# An antibody Fv against a MarR family regulator

An arginine, projecting from a helix between two aspartates, marks this site on a DNA-binding MarR family transcriptional regulator from Pseudonocardiaceae. Every structure and effect described here is computed, and none rests on binding measurements.

Target: MYSVGDRFESADVFQLLLAFKRMRSRMQQGMAELGLAPGQEMLLGELWRHDGLSQRELVDRLGVEQSTVAKTVRRLEAGGFVRREPDARDGRVSRVLLADRGRDVRDAVERLWRKVDEEFGAGLDRGERERLVALLAKSFGR

Starting Fv: VH: QVQLVQSGAEVKKPGASVKVSCKASGYTFTSYLTNWVRQAPGQGLEWMGLIYPKDRYKNYAQKLQGRVTMTTDTSTSTAYMELRSLRSDDTAVYYCARQPITGFLDYWGQGTLVTVSS VL: DIQMTQSPSSLSASVGDRVTITCKASQNIDYLFGWYQQKPGKAPKRLIYSASKLESGVPSRFSGSGSGTEFTLTISNLQPEDFATYYCQQNEDIPPTFGQGTKLEIK

Computed backbone of the complex, before any changes:
Amino acid sequence: MYSVGDRFESADVFQLLLAFKRMRSRMQQGMAELGLAPGQEMLLGELWRHDGLSQRELVDRLGVEQSTVAKTVRRLEAGGFVRREPDARDGRVSRVLLADRGRDVRDAVERLWRKVDEEFGAGLDRGERERLVALLAKSFGR
Amino acid sequence: QVQLVQSGAEVKKPGASVKVSCKASGYTFTSYLTNWVRQAPGQGLEWMGLIYPKDRYKNYAQKLQGRVTMTTDTSTSTAYMELRSLRSDDTAVYYCARQPITGFLDYWGQGTLVTVSS
Amino acid sequence: DIQMTQSPSSLSASVGDRVTITCKASQNIDYLFGWYQQKPGKAPKRLIYSASKLESGVPSRFSGSGSGTEFTLTISNLQPEDFATYYCQQNEDIPPTFGQGTKLEIK
């Protein structure tokens, strides 16, 4: 029950933004220790879930601009984390595949994700963490 | 303890080739990248390229494309860098250096002086 | 290629001094940056990685700061063994590039 211009309970949105900023800052500290550029872990994460995605599929999954994906893919390729191949069914489509370095960095990134998850959830029990994830998914339509 | 031990100094004539070796010990050779960096006398450091022994991925400095070949022998944990068509301005100390898969150069070989003189 | 410009190119200081060396990147490199020390006749040794992280075994009188395009190495309480040439390096993009070096001399 509210209208445009009414003061909504700002603590909810503001607290979510603060939590995101804290988690992002913590992730960036861990990425710096690993020597990975910001955003590389997210793109590699999509490939670990489903290798051989096109750049358009990566854009859709990551929810970022095409130019950002193209730049990240180029840098990952130059670093030996990924390689590109033409799609078997449509040679005009370029597929991004993990190279051995891209597969090998998975353990280090997943350890960092688990460490950040433990720090984030230290004050929550398992049921509360599961409920929180479910509520976030419901709120954003996932 | 991590060690990279390089082959000895070499003297070459212009137009010749040189192949420098770098034997790794104290770590799993195929789990790290090996980089090559050179330093001309009194000058700074210049990156030459890298190789990942696990999948033999390579990336060479653009100015050296066509003249440089980097290889590995995983049975001896040894990296090699060959530079062909040598010129006098290739006179330098050549270093191999280890790179973790998630980082920068952490351990370096002792260097190999290559002198190119007419 | 990303140019790395160090300043000063050389400096003289006394034992116990605090010295600062700066490095400027020609474009944003986030924190993908390191500092190396090289003594005459020796290979470079990494001091700082990811702009501010101290390598194991490096004394705490060394510190790094900065992100983006401007980075600083600070040596507090300078010791005789700190006489060396210092290089900055970026690894944000291929090719990795080094600064031209800063020679630190003891007065």

Numbering is sequential along each chain. Binder residues are labelled heavy-chain or light-chain; all others belong to the target. Each round modifies the reference, the best design so far.

## The CDR-H3 tip and its surroundings

Round 1 makes heavy-chain T to V at position 102 and G to A at 103, with light-chain Y to T at 31 and Y to G at 49. Predicted binding drops sharply. In the reference, heavy-chain T102 and G103 hydrogen-bond to the L34–G35 backbone, while the tyrosines touch A32, P38 and E33. The variant cannot be placed reliably, but losing the threonine hydroxyl and both rings plausibly weakens this patch.

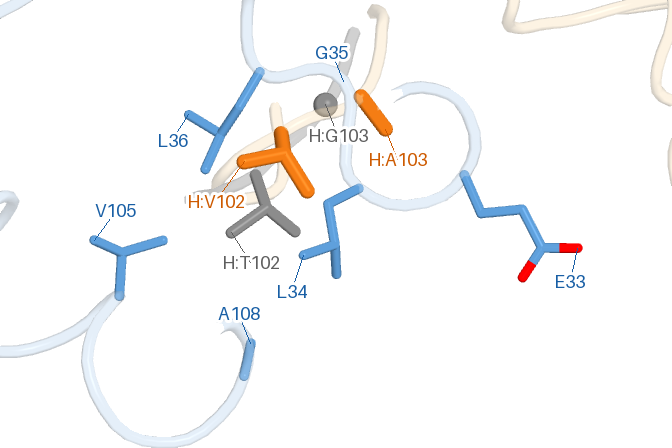
Heavy-chain T to V at 102 and G to A at 103 near L34 and G35, overlaid on the reference pose, with old side chains gray, new ones orange and target residues blue. Here and below, any dashes link polar atoms that lie close in one sampled model; some don't hold up in repeat predictions, and the text doesn't count them.

For round 2, consider heavy-chain L to D at position 33, N to I at 59 and Q to W at 99, with light-chain K to R at 53. Predicted affinity is greatly lowered, and the pose is uncertain. Heavy-chain L33 lies against R101, which heavy-chain Q99 grazes; the asparagine bonds to the A78 backbone and the lysine touches E33. Aspartate complements arginine in charge, but may serve less well than a nonpolar surface here.

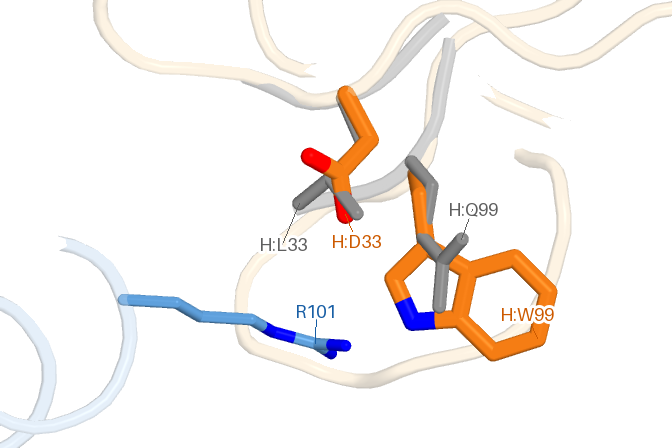
Heavy-chain L to D at 33 and Q to W at 99 beside R101, overlaid on the reference pose.

With round 3, heavy-chain Y to S at position 57 and T to F at 102, the modelled complex seems far more loosely bound. No dependable pose emerges. Serine probably cannot cover G79 and G80 as the ring does, and phenylalanine may not fit the threonine's place against L34 and V105.

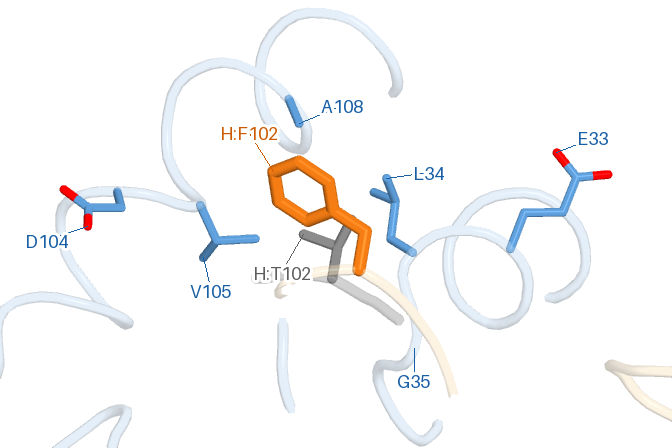
Heavy-chain T to F at 102 near L34 and V105.

Round 4 evaluates heavy-chain I to S at position 101 and light-chain L to Y at 32, which severely hurt predicted binding. The isoleucine rests on R101, D104 and V105, and the leucine on G35 and A37. The variant's placement is doubtful, but serine would shed nonpolar contact and tyrosine might crowd the loop. The starting design remains the reference.

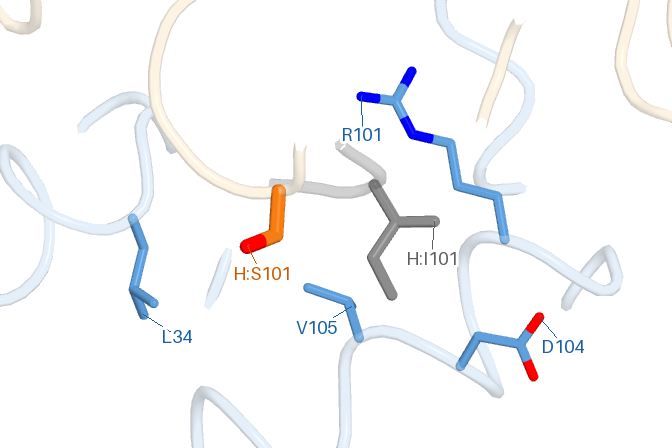
Heavy-chain I to S at 101 near R101, D104 and V105, overlaid on the reference pose.

## CDR-H2 and the target loops

If heavy-chain Y to F at position 57 and F to Y at 104 are made, as in round 5, predicted binding rises sharply. Heavy-chain F57 gives up hydrogen bonds to the E77 and A78 backbone but lies across A78, G79 and G80, suggesting that the ring matters more than its hydroxyl. Heavy-chain 104, previously without stable contact, now hydrogen-bonds to the A32 backbone and touches A32 and G35. This anchor may explain the gain, although neither replacement is tested alone. Elsewhere, light-chain Y31 and D93 gain contacts, while light-chain E92 loses its salt bridge to R75. Both replacements enter the reference.

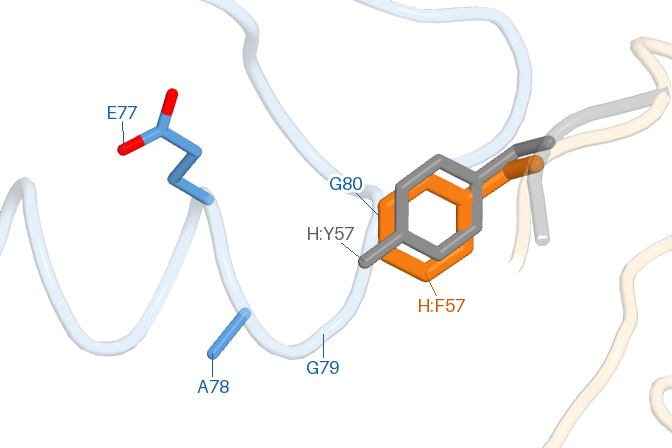
Heavy-chain Y to F at 57 beside E77, A78, G79 and G80.

Round 6 considers heavy-chain Y to F at position 52, N to G at 59 and G to W at 103, with light-chain E to T at 92. Predicted affinity falls far below the reference, with no trustworthy pose. The first two remove groups that hydrogen-bond to D104 and the A78 backbone, and tryptophan may obstruct the glycine's close approach to L34. The glutamate makes only glancing contact in this reference.

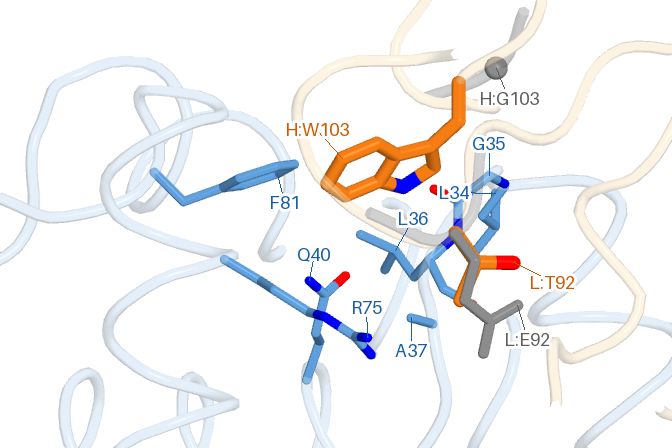
Heavy-chain G to W at 103 and light-chain E to T at 92 near L34, G35 and R75, overlaid on the reference pose.

With heavy-chain K to Q at position 54 and light-chain L to K at 32 in round 7, the computed complex seems much looser. Its geometry is unresolved. Glutamine cannot keep the salt bridge to D104, and lysine would bring charge to the uncharged G35–A37 stretch that leucine covers.

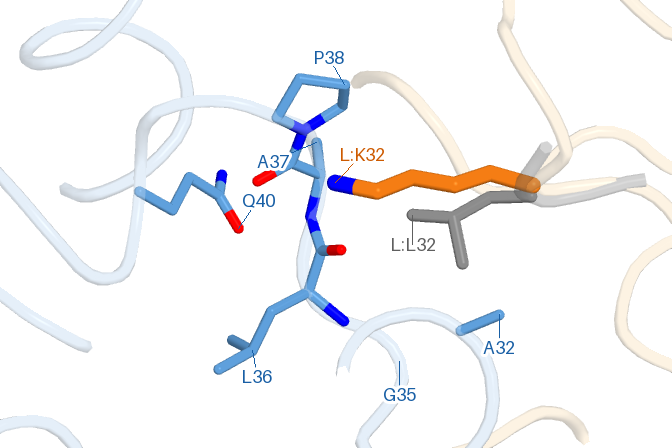
Light-chain L to K at 32 beside G35, L36 and A37, overlaid on the reference pose.

## The light-chain rim

Round 8 evaluates heavy-chain I to V at position 101 and L to I at 105, with light-chain D to N at 30 and Y to L at 31, which help predicted binding. Valine keeps the backbone hydrogen bond to R101 and contact with R101 and V105, but leaves D104. Heavy-chain 105 stays clear of the target, and light-chain 30 still touches P38. At light-chain 31, leucine meets Q29 and A32, giving up the tyrosine's broader footprint and its bond to the L36 backbone. Light-chain S50 reaches E33, and light-chain E92 regains its salt bridge to R75. These mixed changes do not clearly explain the gain. All four replacements join the reference.

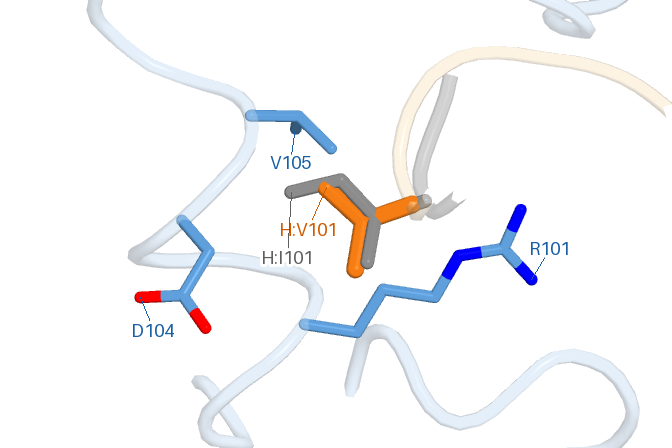
Heavy-chain I to V at 101 beside R101, D104 and V105.

If light-chain E to D is made at both positions 55 and 92, in round 9, predicted binding stays about level. Light-chain 55 has no lasting contact in either form. The shorter light-chain D92 loses the salt bridge and only brushes A37 and R75. That bridge thus appears dispensable, perhaps because light-chain D93 also pairs with R75 in the reference, which is retained.

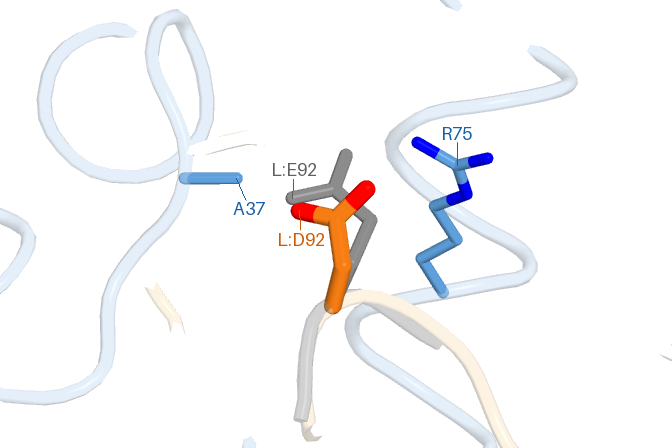
Light-chain E to D at 92 near A37 and R75.

For round 10, consider heavy-chain Y to R at position 52 and Y to H at 104, with light-chain S to M at 50 and K to Y at 53. Predicted affinity is much reduced, and no reliable placement results. Arginine would face R101, histidine may not reach the A32 backbone, methionine adds bulk against A32 and E33, and tyrosine forfeits the lysine's salt bridge to E33. Any of these could contribute.

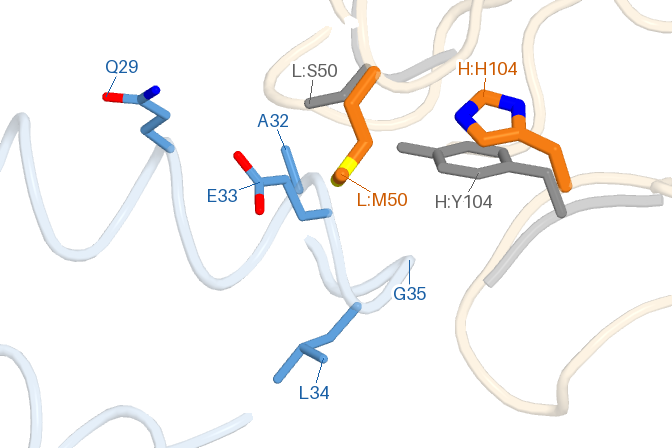
Light-chain S to M at 50 and heavy-chain Y to H at 104 near A32, E33 and G35, overlaid on the reference pose.

## The heavy-chain loops and their flanks

With heavy-chain V to W at position 101 and T to M at 102, plus light-chain D to W at 93 and I to Q at 94, the round 11 complex is predicted to be far less tightly bound. The pose is uncertain. Larger side chains may not fit where valine and threonine meet R101, L34 and V105. The light chain also loses the aspartate that pairs with R74 and R75, and the isoleucine that covers A78.

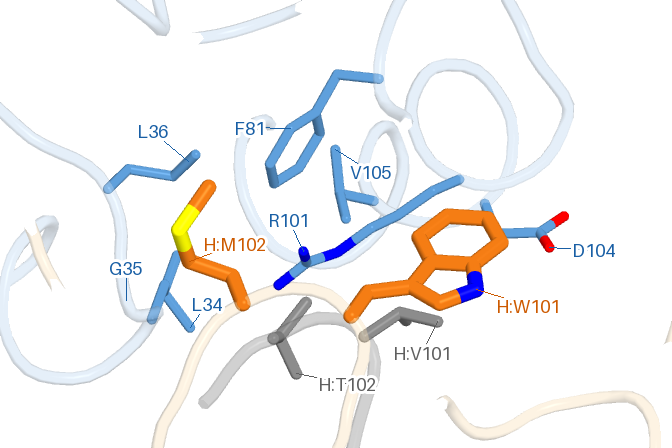
Heavy-chain V to W at 101 and T to M at 102 near L34, R101 and V105, overlaid on the reference pose.

Round 12 evaluates heavy-chain K to Y at position 54 and Y to V at 104, which badly hurt predicted binding. The variant has no convincing pose, but its side chains can supply neither the salt bridge to D104 nor the hydroxyl that bonds to the A32 backbone.

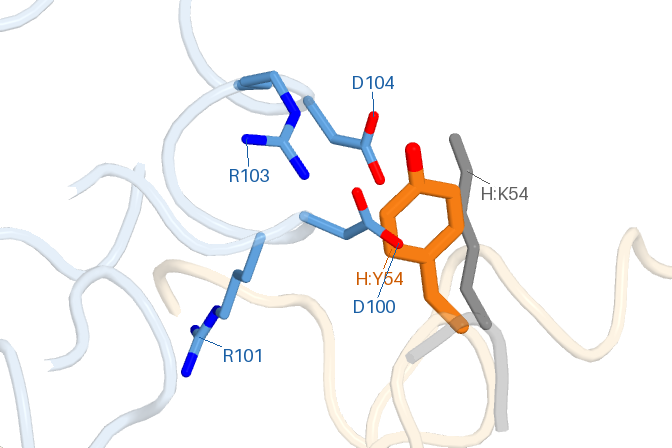
Heavy-chain K to Y at 54 near D100 and D104, overlaid on the reference pose.

If round 13's replacements are made, heavy-chain F to Y at position 57 and N to I at 59 with light-chain N to E at 30 and L to G at 32, predicted binding falls steeply. Placement is again unreliable. The starting design accommodates this tyrosine, so likelier causes are losing the amide that bonds to A78 and the leucine covering G35–A37. The effect of glutamate near P38 is unclear.

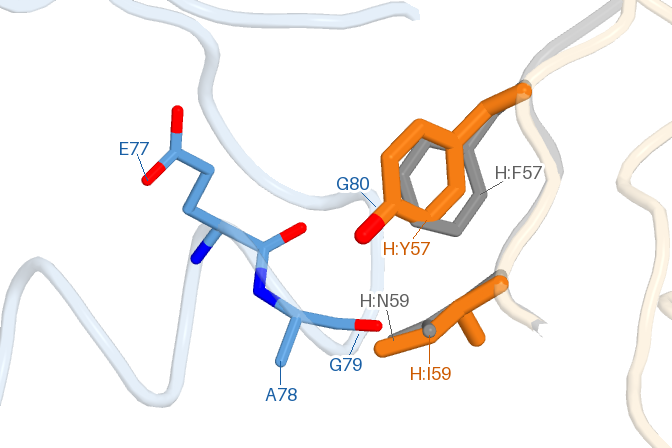
Heavy-chain F to Y at 57 and N to I at 59 near A78, G79 and G80, overlaid on the reference pose.

Round 14 considers heavy-chain D to E at position 55 and light-chain K to L at 53. Predicted affinity is greatly lowered. Glutamate keeps the hydrogen bond to the D100 backbone and adds contact with A99, while remaining near D100's like charge. Leucine still touches E33 but loses the salt bridge. That loss is a plausible cause, though the contacts alone hardly explain so large a drop.

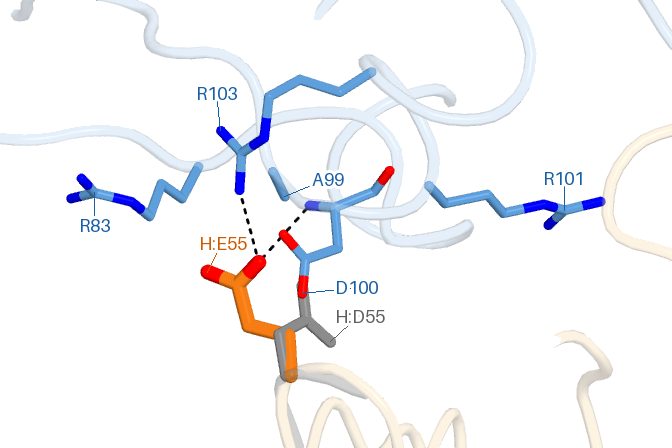
Heavy-chain D to E at 55 near A99 and D100.

## The interface as a whole

The best design is that of round 8, which includes the round 5 replacements. Its interface is confidently modelled, and it is predicted to bind far better than the start.

Final Fv: VH: QVQLVQSGAEVKKPGASVKVSCKASGYTFTSYLTNWVRQAPGQGLEWMGLIYPKDRFKNYAQKLQGRVTMTTDTSTSTAYMELRSLRSDDTAVYYCARQPVTGYIDYWGQGTLVTVSS VL: DIQMTQSPSSLSASVGDRVTITCKASQNINLLFGWYQQKPGKAPKRLIYSASKLESGVPSRFSGSGSGTEFTLTISNLQPEDFATYYCQQNEDIPPTFGQGTKLEIK

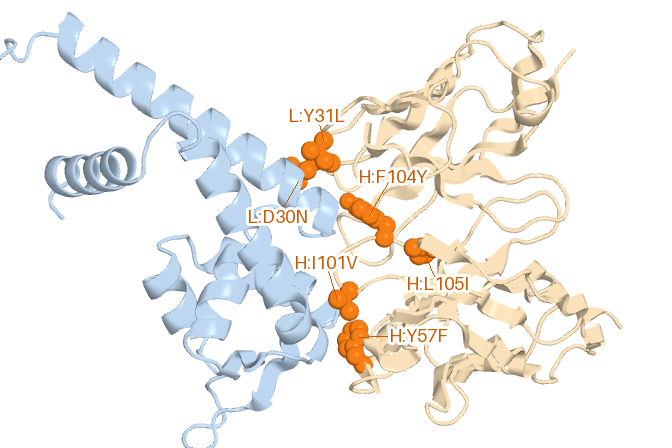
The final complex, with the target pale blue, the binder pale orange and side chains that differ from the start as orange spheres.

Because replacements come in groups, preferences at single positions are inferences. Around R101, the predictions favor heavy-chain L33, Y52 and a modest branched hydrophobe at heavy-chain 101, with heavy-chain K54 pairing with D104. Along A32–A37, they favor compact heavy-chain T102 and G103, a hydrogen-bonding tyrosine at heavy-chain 104, and leucine at light-chain 32. The A78–G80 surface suits an aromatic ring at heavy-chain 57 and an amide at heavy-chain 59. At the rim, light-chain K53 and D93 complement E33 and the R74–R75 pair, while light-chain 92 tolerates a shorter acid. The predictions disfavor bulk at heavy-chain 101–103, stripping away nonpolar cover, and removing the lysines that face target acids.